Scientist: The target is an anti-sigma factor antagonist from Gammaproteobacteria. Its site spans several strands, neighbouring helices and a long C-terminal loop, and the binder is a nanobody.

Target: MSVSQNVSFDGKRVQINISGRFDYKVSKDFRDAYRHIPGREGIAYHVDLKEVDFMDSSALGMLLLLREHAKCRGGDVVIEHPSETIDKILKVANFEQLFEIDYSTAGRTGTTI

Starting nanobody: EVQLVESGGGVVQPGRSLRLSCAASGFSIDLYTMHWVRQAPGKGLEWIGNIRSTGTTDYNPSLKSLVTISRDDSTNTLYLQMNSLRAEDTAIYYCARGPGSGPIDLLRYWGKGTLVTVSS

Predicted starting complex, target first:
């Protein structure tokens, strides 16, 4: 249950890494990971869920708040590497319609529709 | 405002190579996953490949030996190199931004496309 943050040298990318449980207990650390970044337009927030083993509705809410923060400043949020279990939660919440999600697996985006 | 503009299409002879460009504005292309997709006449959309923010590429297995995706971050431009072109490569070629995996209809931002016609 930890949140780490890294800002790229040019300030355009904020990497937020979460490990363990993504629930209300990390809400302050999660919010602090992005709200004090120097004012800059167009920041891409990359939230890596590779090490998350539990996620609940409070975590979904935290991601939605980050999305609103990013969008209001001309940026966006990319969710990275959810496990199969976490991905099911994201899909049930229709987060595929709201967030770009990058997976670890070698799956293609799609084939002929 | 996100905008994508493809260019470099035209008529080309079979066996030749062609490089398409996609100029992006409103965001930095090195921060997101970018894709190339094509649609041949009378056919559905066919995913060609992508390049992730890390620079890692992934390709449709049926096209992997014929195409290369790259980008130039300084000009905010995505490229598709196509080699050994065949008549079946005739299509409208689109660049898009969206998820690195999943159904193609999840790609949220699309260009208007550039037509490539492979004909002798």
């Amino acid at each position: 249950m930890s949140v780490s943050q890294n800002v790229s040298f040019d300030g355009k990318r904020v990497q937020i890494n979460i490990s363990g449980r993504f629930d209300y207990k990390v809400s302050k650390d999660f919010r602090d990971a992005y709200r004090h970044i120097p004012g800059r337009e167009g920041i891409a927030y990359h939230v890596d869920l590779k090490e998350v083993d539990f996620m609940d509705s409070s975590a979904l809410g935290m991601l939605l708040l980050l999305r609103e923060h990013a969008k209001c400043r001309g940026g966006d949020v990319v969710i990275e590497h959810p496990s199969e279990t976490i991905d099911k939660i994201l899909k049930v919440a229709n987060f595929e319609q709201l967030f770009e999600i990058d997976y670890s697996t070698a799956g293609r985006t799609g084939t002929t529709i | 405002e996100v905008q994508l503009v493809e260019s470099g299409g035209g008529v080309v002879q079979p066996g030749r190579s062609l490089r398409l460009s996609c100029a992006a504005s409103g965001f930095s292309i090195d921060l997101y996953t970018m894709h190339w997709v094509r649609q041949a006449p009378g056919k559905g959309l066919e995913w060609i490949g992508n390049i992730r923010s890390t620079g890692t590429t992934d390709y449709n297995p049926s096209l992997k030996s014929l195409v290369t995706i790259s980008r130039d971050d300084s000009t905010n431009t995505l490229y598709l190199q196509m080699n050994s072109l065949r008549a079946e490569d005739t299509a409208i070629y689109y660049c898009a931004r969206g998820p690195g995996s999943g159904p193609i209809d999840l790609l949220r931002y699309w260009g208007k496309g550039t037509l490539v016609t492979v004909s002798s």

How do they meet?

Colleague: Every structure and binding outcome here is computed, with nothing measured. Numbering runs sequentially along each chain, without an antibody scheme. The binder's CDR1 lies against the strands, CDR3 reaches a group of acidic residues, and framework Trp47 rests on target Arg108 and Thr109.

Scientist: Binder Gly102, in CDR3, grazes those same two residues. What does G102P do?

Colleague: It is predicted to weaken binding, and no reliable pose emerges. Proline may forbid a backbone shape that glycine allows. The starting design remains the parent.

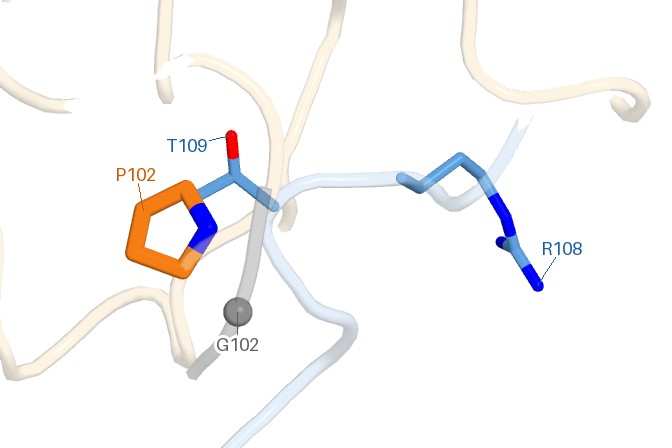
G102P overlaid on the parent's pose, with the old residue gray, the new one orange, and target Arg108 and Thr109 blue. Each close-up shows one of several predicted models, with close polar atoms joined by dashes; only those that persist from model to model count as bonds in the text.

Scientist: And Y59R+G100R+L106M? Binder Tyr59 brushes target Arg108, the Gly100 backbone hydrogen-bonds to target Asp102, and Leu106 leans on target Glu96.

Colleague: The predicted effect is negative, leaving the placement uncertain. Arginine might crowd the space around glycine, but no substitution can be singled out.

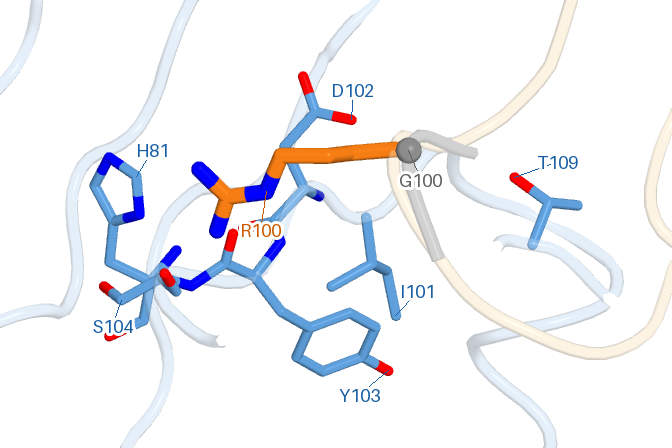
G100R overlaid on the parent's pose, near target Ile101, Asp102 and Tyr103.

Scientist: Arg97 in CDR3 forms salt bridges with target Asp76 and Glu100. How does R97Y fare?

Colleague: This mutant is inferior by the score and has no dependable pose. Probably neutral tyrosine cannot replace a positive charge shared between two carboxylates.

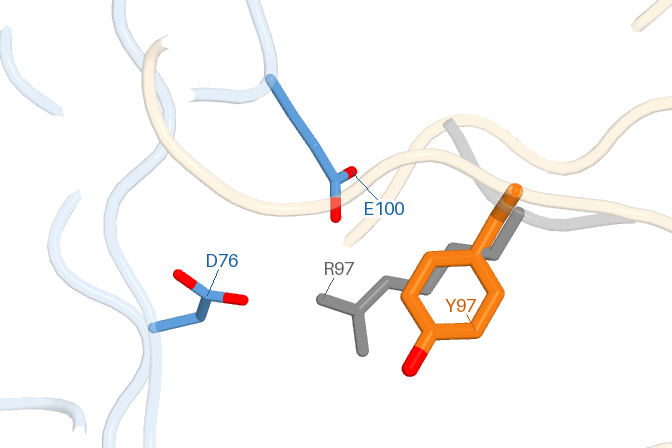
R97Y overlaid on the parent's pose, beside target Asp76 and Glu100.

Scientist: What about R52P in CDR2, where the arginine lightly contacts target Tyr103 and Thr105?

Colleague: That is predicted to be harmful, and the complex is poorly defined. Such faint contacts explain little, though proline could distort CDR2.

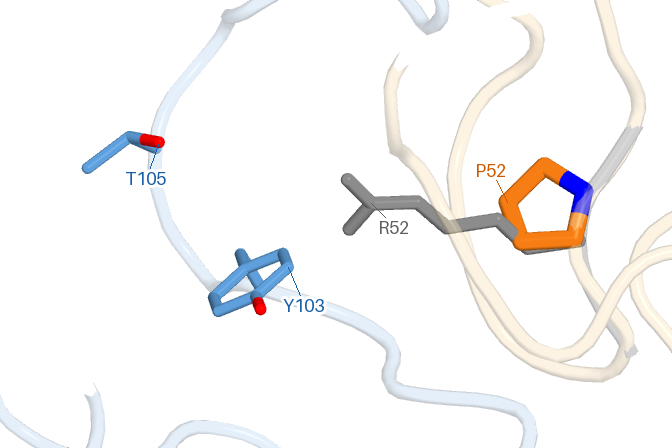
R52P overlaid on the parent's pose, beside target Tyr103 and Thr105.

Scientist: Binder Asp58 skims target Ala106 to Arg108, Pro99 skims target Glu100 to Asp102, and Ile104 just reaches target Thr111. What comes of D58N+P99G+I104V?

Colleague: Together they are predicted to weaken binding. Without a trustworthy pose, the cause stays unclear.

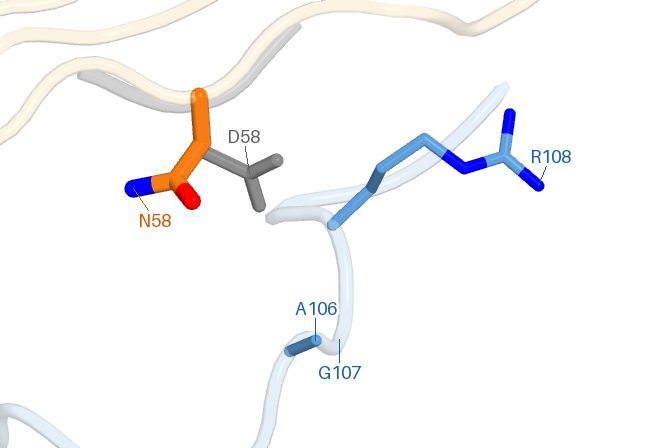
D58N overlaid on the parent's pose, near target Ala106, Gly107 and Arg108.

Scientist: The binder's own Arg108, in CDR3, sits near target Arg67 and Lys71, which are also positive. What happens with R108K?

Colleague: It is predicted to strengthen binding, and this mutant becomes the parent. Lys108 still faces both positive neighbours, but gains a salt bridge with target Asp76. The shorter side chain probably places its charge better for that carboxylate.

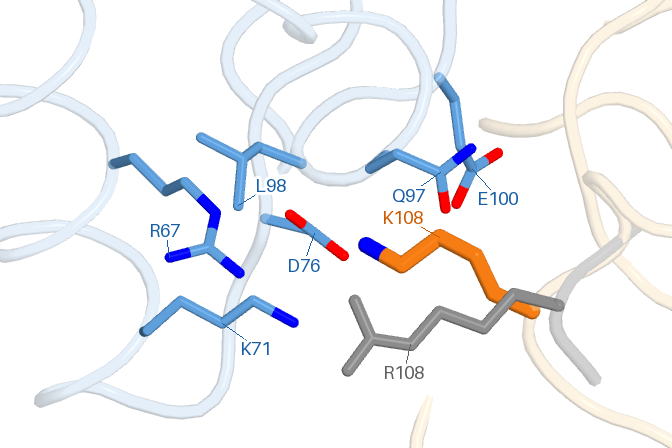
R108K among target Arg67, Lys71, Asp76 and Glu100.

Scientist: In this parent, Leu31 of CDR1 rests against target Lys12, Arg13 and Ala44, with a backbone hydrogen bond to target His46. Binder Pro99 lies on target Glu100, and Gly100 still bonds to target Asp102. What about L31V+P99G+G100S?

Colleague: The predicted effect is strongly negative, with no convincing pose. Two binder loops change at once, so the cause cannot be assigned.

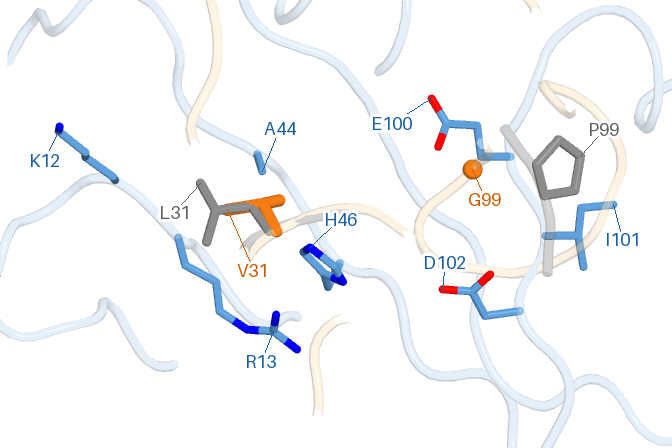
L31V and P99G overlaid on the parent's pose, near target Lys12, Ala44, His46 and Glu100.

Scientist: Binder Arg52 now forms a salt bridge with target Asp102, Ser53 grazes target Arg13 and His46, and Ser101 sits against target Tyr103. How does R52N+S53A+S101F compare?

Colleague: It is far inferior by the score and cannot be placed reliably. Losing the salt bridge could contribute, as could fitting a phenyl ring into a serine's space.

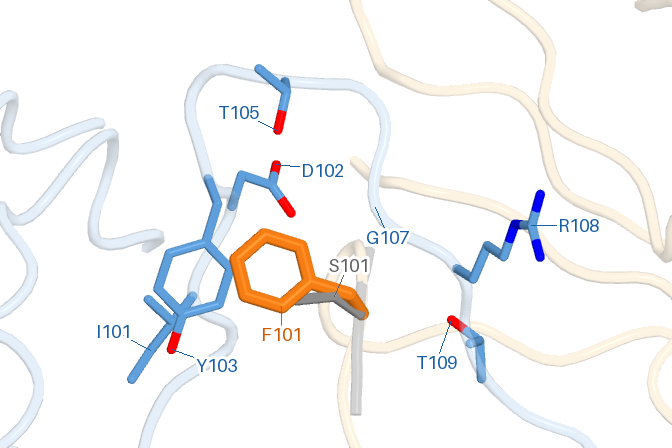
S101F overlaid on the parent's pose, near target Asp102, Tyr103 and Arg108.

Scientist: Take Y32H+D58N+Y109F. Binder Tyr32 covers target Ala44, Asp76 and Val78, Asp58 brushes target Arg108, and Tyr109 hydrogen-bonds to target Lys71.

Colleague: That set is predicted to be very harmful, and its pose is uncertain. Histidine offers less nonpolar surface and phenylalanine lacks tyrosine's hydrogen-bonding hydroxyl, so either might matter.

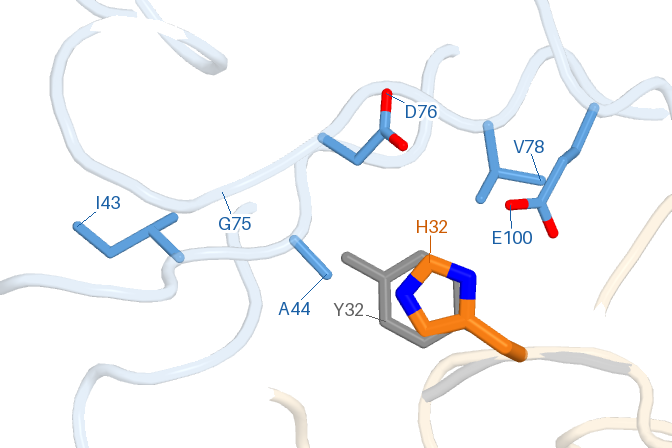
Y32H overlaid on the parent's pose, against target Ala44, Asp76 and Val78.

Scientist: P99G+G100S+G102P stays within CDR3, changing the proline on target Glu100, the glycine bonded to target Asp102, and the glycine skirting target Arg108 to Gly110. What follows?

Colleague: It is predicted to weaken binding greatly, with no clear arrangement of the partners. Moving the rigid proline may reshape the loop.

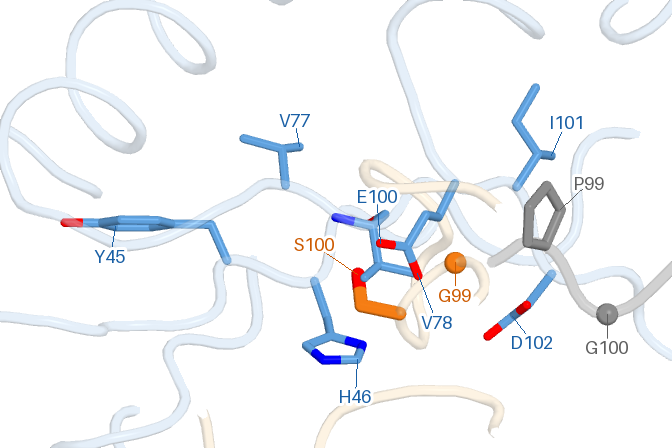
P99G and G100S overlaid on the parent's pose, near target Glu100, Ile101 and Asp102.

Scientist: And G102P alone in this parent, at that same light contact with the target's tail?

Colleague: The predicted effect is strongly negative, again without a settled pose. Proline here loses in both parents, which suggests that the loop needs glycine's flexibility or small size.

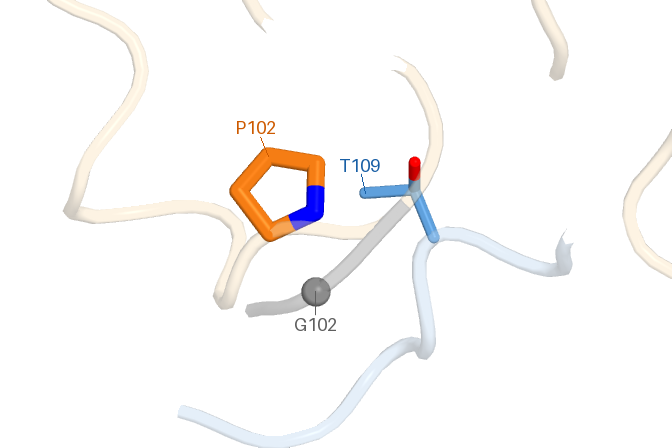
G102P overlaid on the parent's pose, beside target Thr109.

Scientist: What about P99G+G100S+D105R? Binder Pro99 and Gly100 meet target Glu100 and Asp102 as before, while Asp105 in CDR3 has no steady partner.

Colleague: This mutant is predicted to strengthen binding greatly and becomes the parent. Ser100 keeps the backbone bond to target Asp102 and nestles against that residue. It adds a backbone-to-backbone hydrogen bond with target Ile101 and a bond to the backbone of target Tyr103. Gly99 only skims target Glu100 to Asp102, and Arg105 just reaches target Ile113.

Elsewhere, binder Arg52 and Lys108 gain bonds to the backbones of target Tyr103 and Leu98, respectively, while binder Ser101 loses its packing on Tyr103. CDR3 plausibly fits more closely along the target's main chain. Yet P99G+G100S also appears in two much inferior mutants, so D105R may matter despite its scant contact. No substitution earns the credit alone.

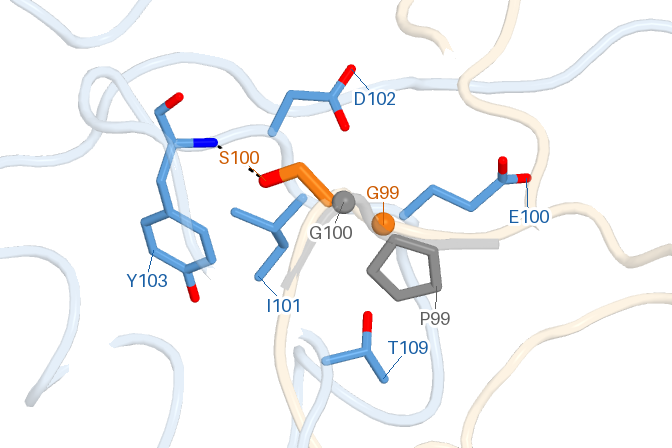
G100S and P99G alongside target Glu100, Ile101, Asp102 and Tyr103.

Scientist: Binder Leu31 now rests on target Lys12 and Ala44, its backbone bonded to target His46. What does L31V do by itself?

Colleague: It is predicted to be harmless but brings no clear gain, so the parent keeps leucine. Valine contacts target Arg13 and Ala44 and retains the backbone bond, which may explain the tolerance. Binder Tyr32 gains packing on target Glu100, while binder Asp30 approaches the similarly charged target Asp10.

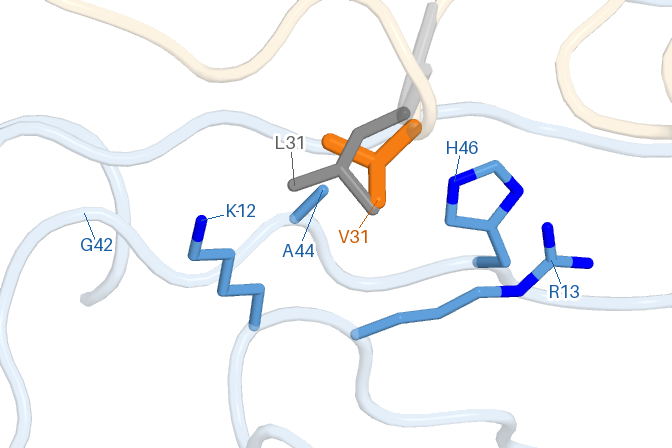
L31V among target Lys12, Arg13, Ala44 and His46.

Scientist: Consider G26L+G102S+K108F. Binder Gly26 grazes target Gly74, and Gly102 grazes target Arg108 and Thr109. Binder Lys108, still near target Arg67, bonds to the backbone of target Leu98 and lies against target Glu100.

Colleague: By the score it is far inferior, and no credible pose results. Phenylalanine cannot reproduce lysine's charge or hydrogen bonding, although replacing either glycine could also hurt.

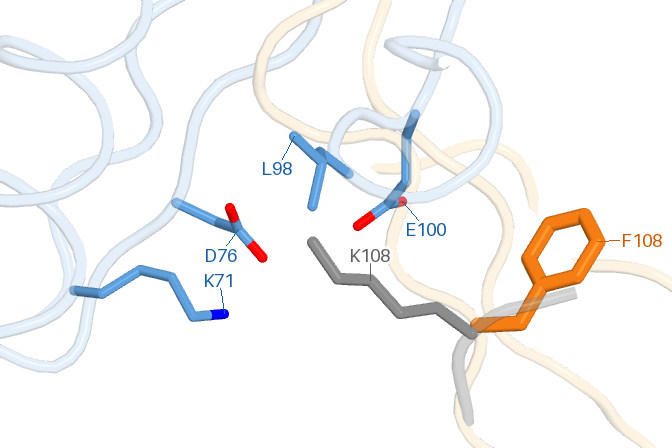
K108F overlaid on the parent's pose, among target Lys71, Asp76, Leu98 and Glu100.

Scientist: How about Y32R, replacing the CDR1 ring on target Ala44, Asp76 and Val78?

Colleague: It is predicted to be very harmful, leaving the new contacts uncertain. Although an aspartate is nearby, this patch seems to favor a broad ring over a flexible charged chain.

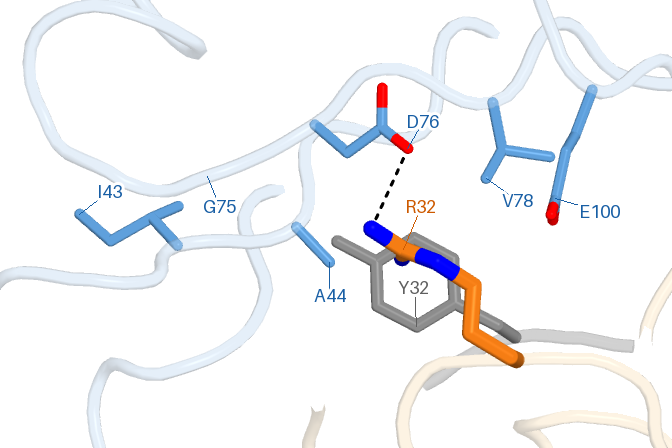
Y32R near target Ala44, Asp76 and Val78.

Scientist: Leu106 in CDR3 leans on target Glu96. What is the effect of L106Q?

Colleague: The predicted effect is negative. Glutamine only brushes target Glu96 and Gln97, though binder Ser101 regains its packing on target Tyr103. Leucine probably sits better against the nonpolar stem of the glutamate.

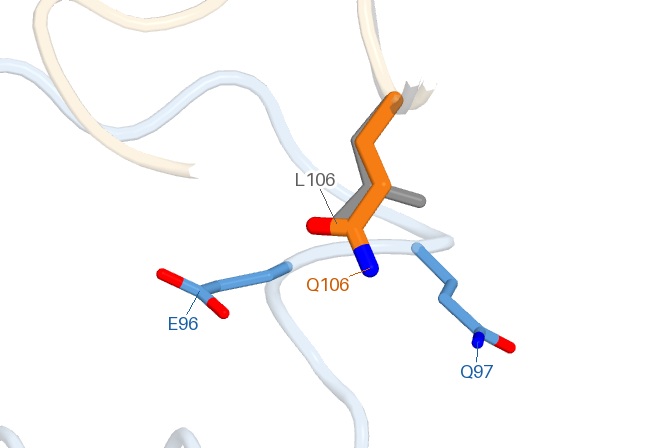
L106Q beside target Glu96 and Gln97.

Scientist: And G99W, where the binder's glycine makes only glancing contact with target Glu100 to Asp102?

Colleague: It is predicted to weaken binding sharply, with no reliable placement. Tryptophan may be too bulky where CDR3 runs along the target.

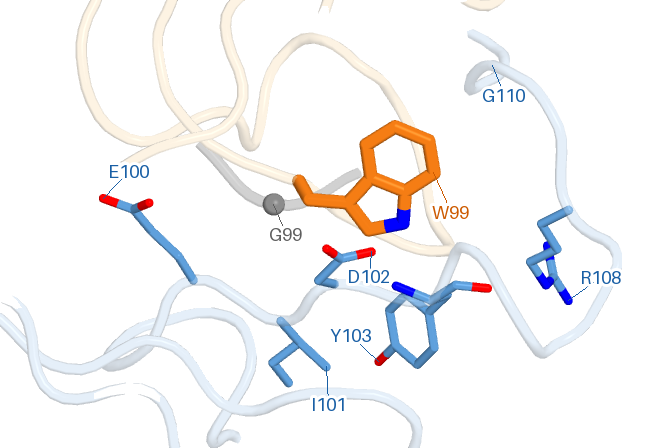
G99W overlaid on the parent's pose, near target Glu100, Ile101 and Asp102.

Scientist: G99L+S100G+S101Y changes that same glycine, the serine bonded to target Ile101 through Tyr103, and the serine skimming target Ile101, Tyr103, Arg108 and Thr109. How does it fare?

Colleague: It is far inferior by the score, and its pose is unresolved. Added bulk and the loss of Ser100's hydroxyl are both plausible causes, but they cannot be separated.

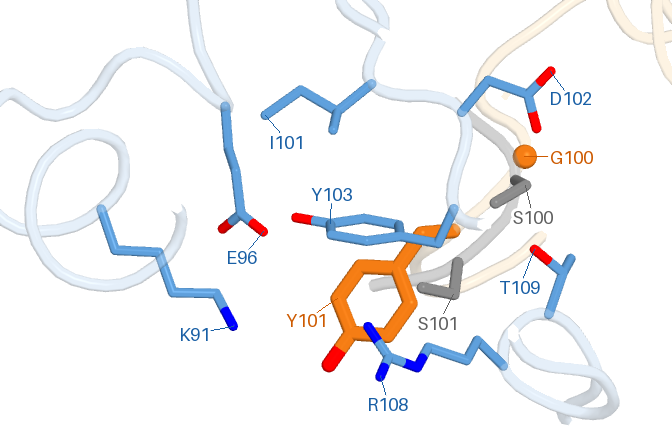
S101Y and S100G overlaid on the parent's pose, near target Ile101, Asp102 and Tyr103.

Scientist: Which design is best overall?

Colleague: The one carrying P99G+G100S+D105R+R108K, which is far superior to the start by the score and has a confidently predicted interface.

Its sequence: EVQLVESGGGVVQPGRSLRLSCAASGFSIDLYTMHWVRQAPGKGLEWIGNIRSTGTTDYNPSLKSLVTISRDDSTNTLYLQMNSLRAEDTAIYYCARGGSSGPIRLLKYWGKGTLVTVSS

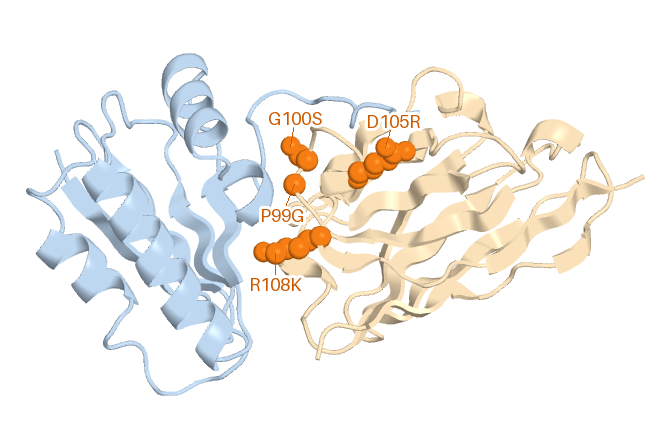
The whole final complex, with the target pale blue, the binder pale orange and the side chains that differ from the start as orange spheres.

Scientist: So what does this target want from a binder?

Colleague: The predictions favor hydrogen bonds along target Ile101 to Gly107, supplied by binder Ser100 together with Thr33, Arg52 and Asp58. They favor a positive Arg97 between target Asp76 and Glu100, and lysine at binder position 108, reaching the backbone of target Leu98. Binder Ser53 and Tyr109 add hydrogen bonds to target Arg13 and Lys71.

For packing, they favor the binder's Tyr32 ring on target Ala44 and Val78, leucine or valine at position 31, and Leu106 on target Glu96, with Trp47 resting on target Thr109. Binder Gly99, Ser100 and Arg105 are best kept as a set. On the binder, the predictions argue against proline at 52 or 102, a large ring at 99, tyrosine at 97, arginine at 32 and glutamine at 106.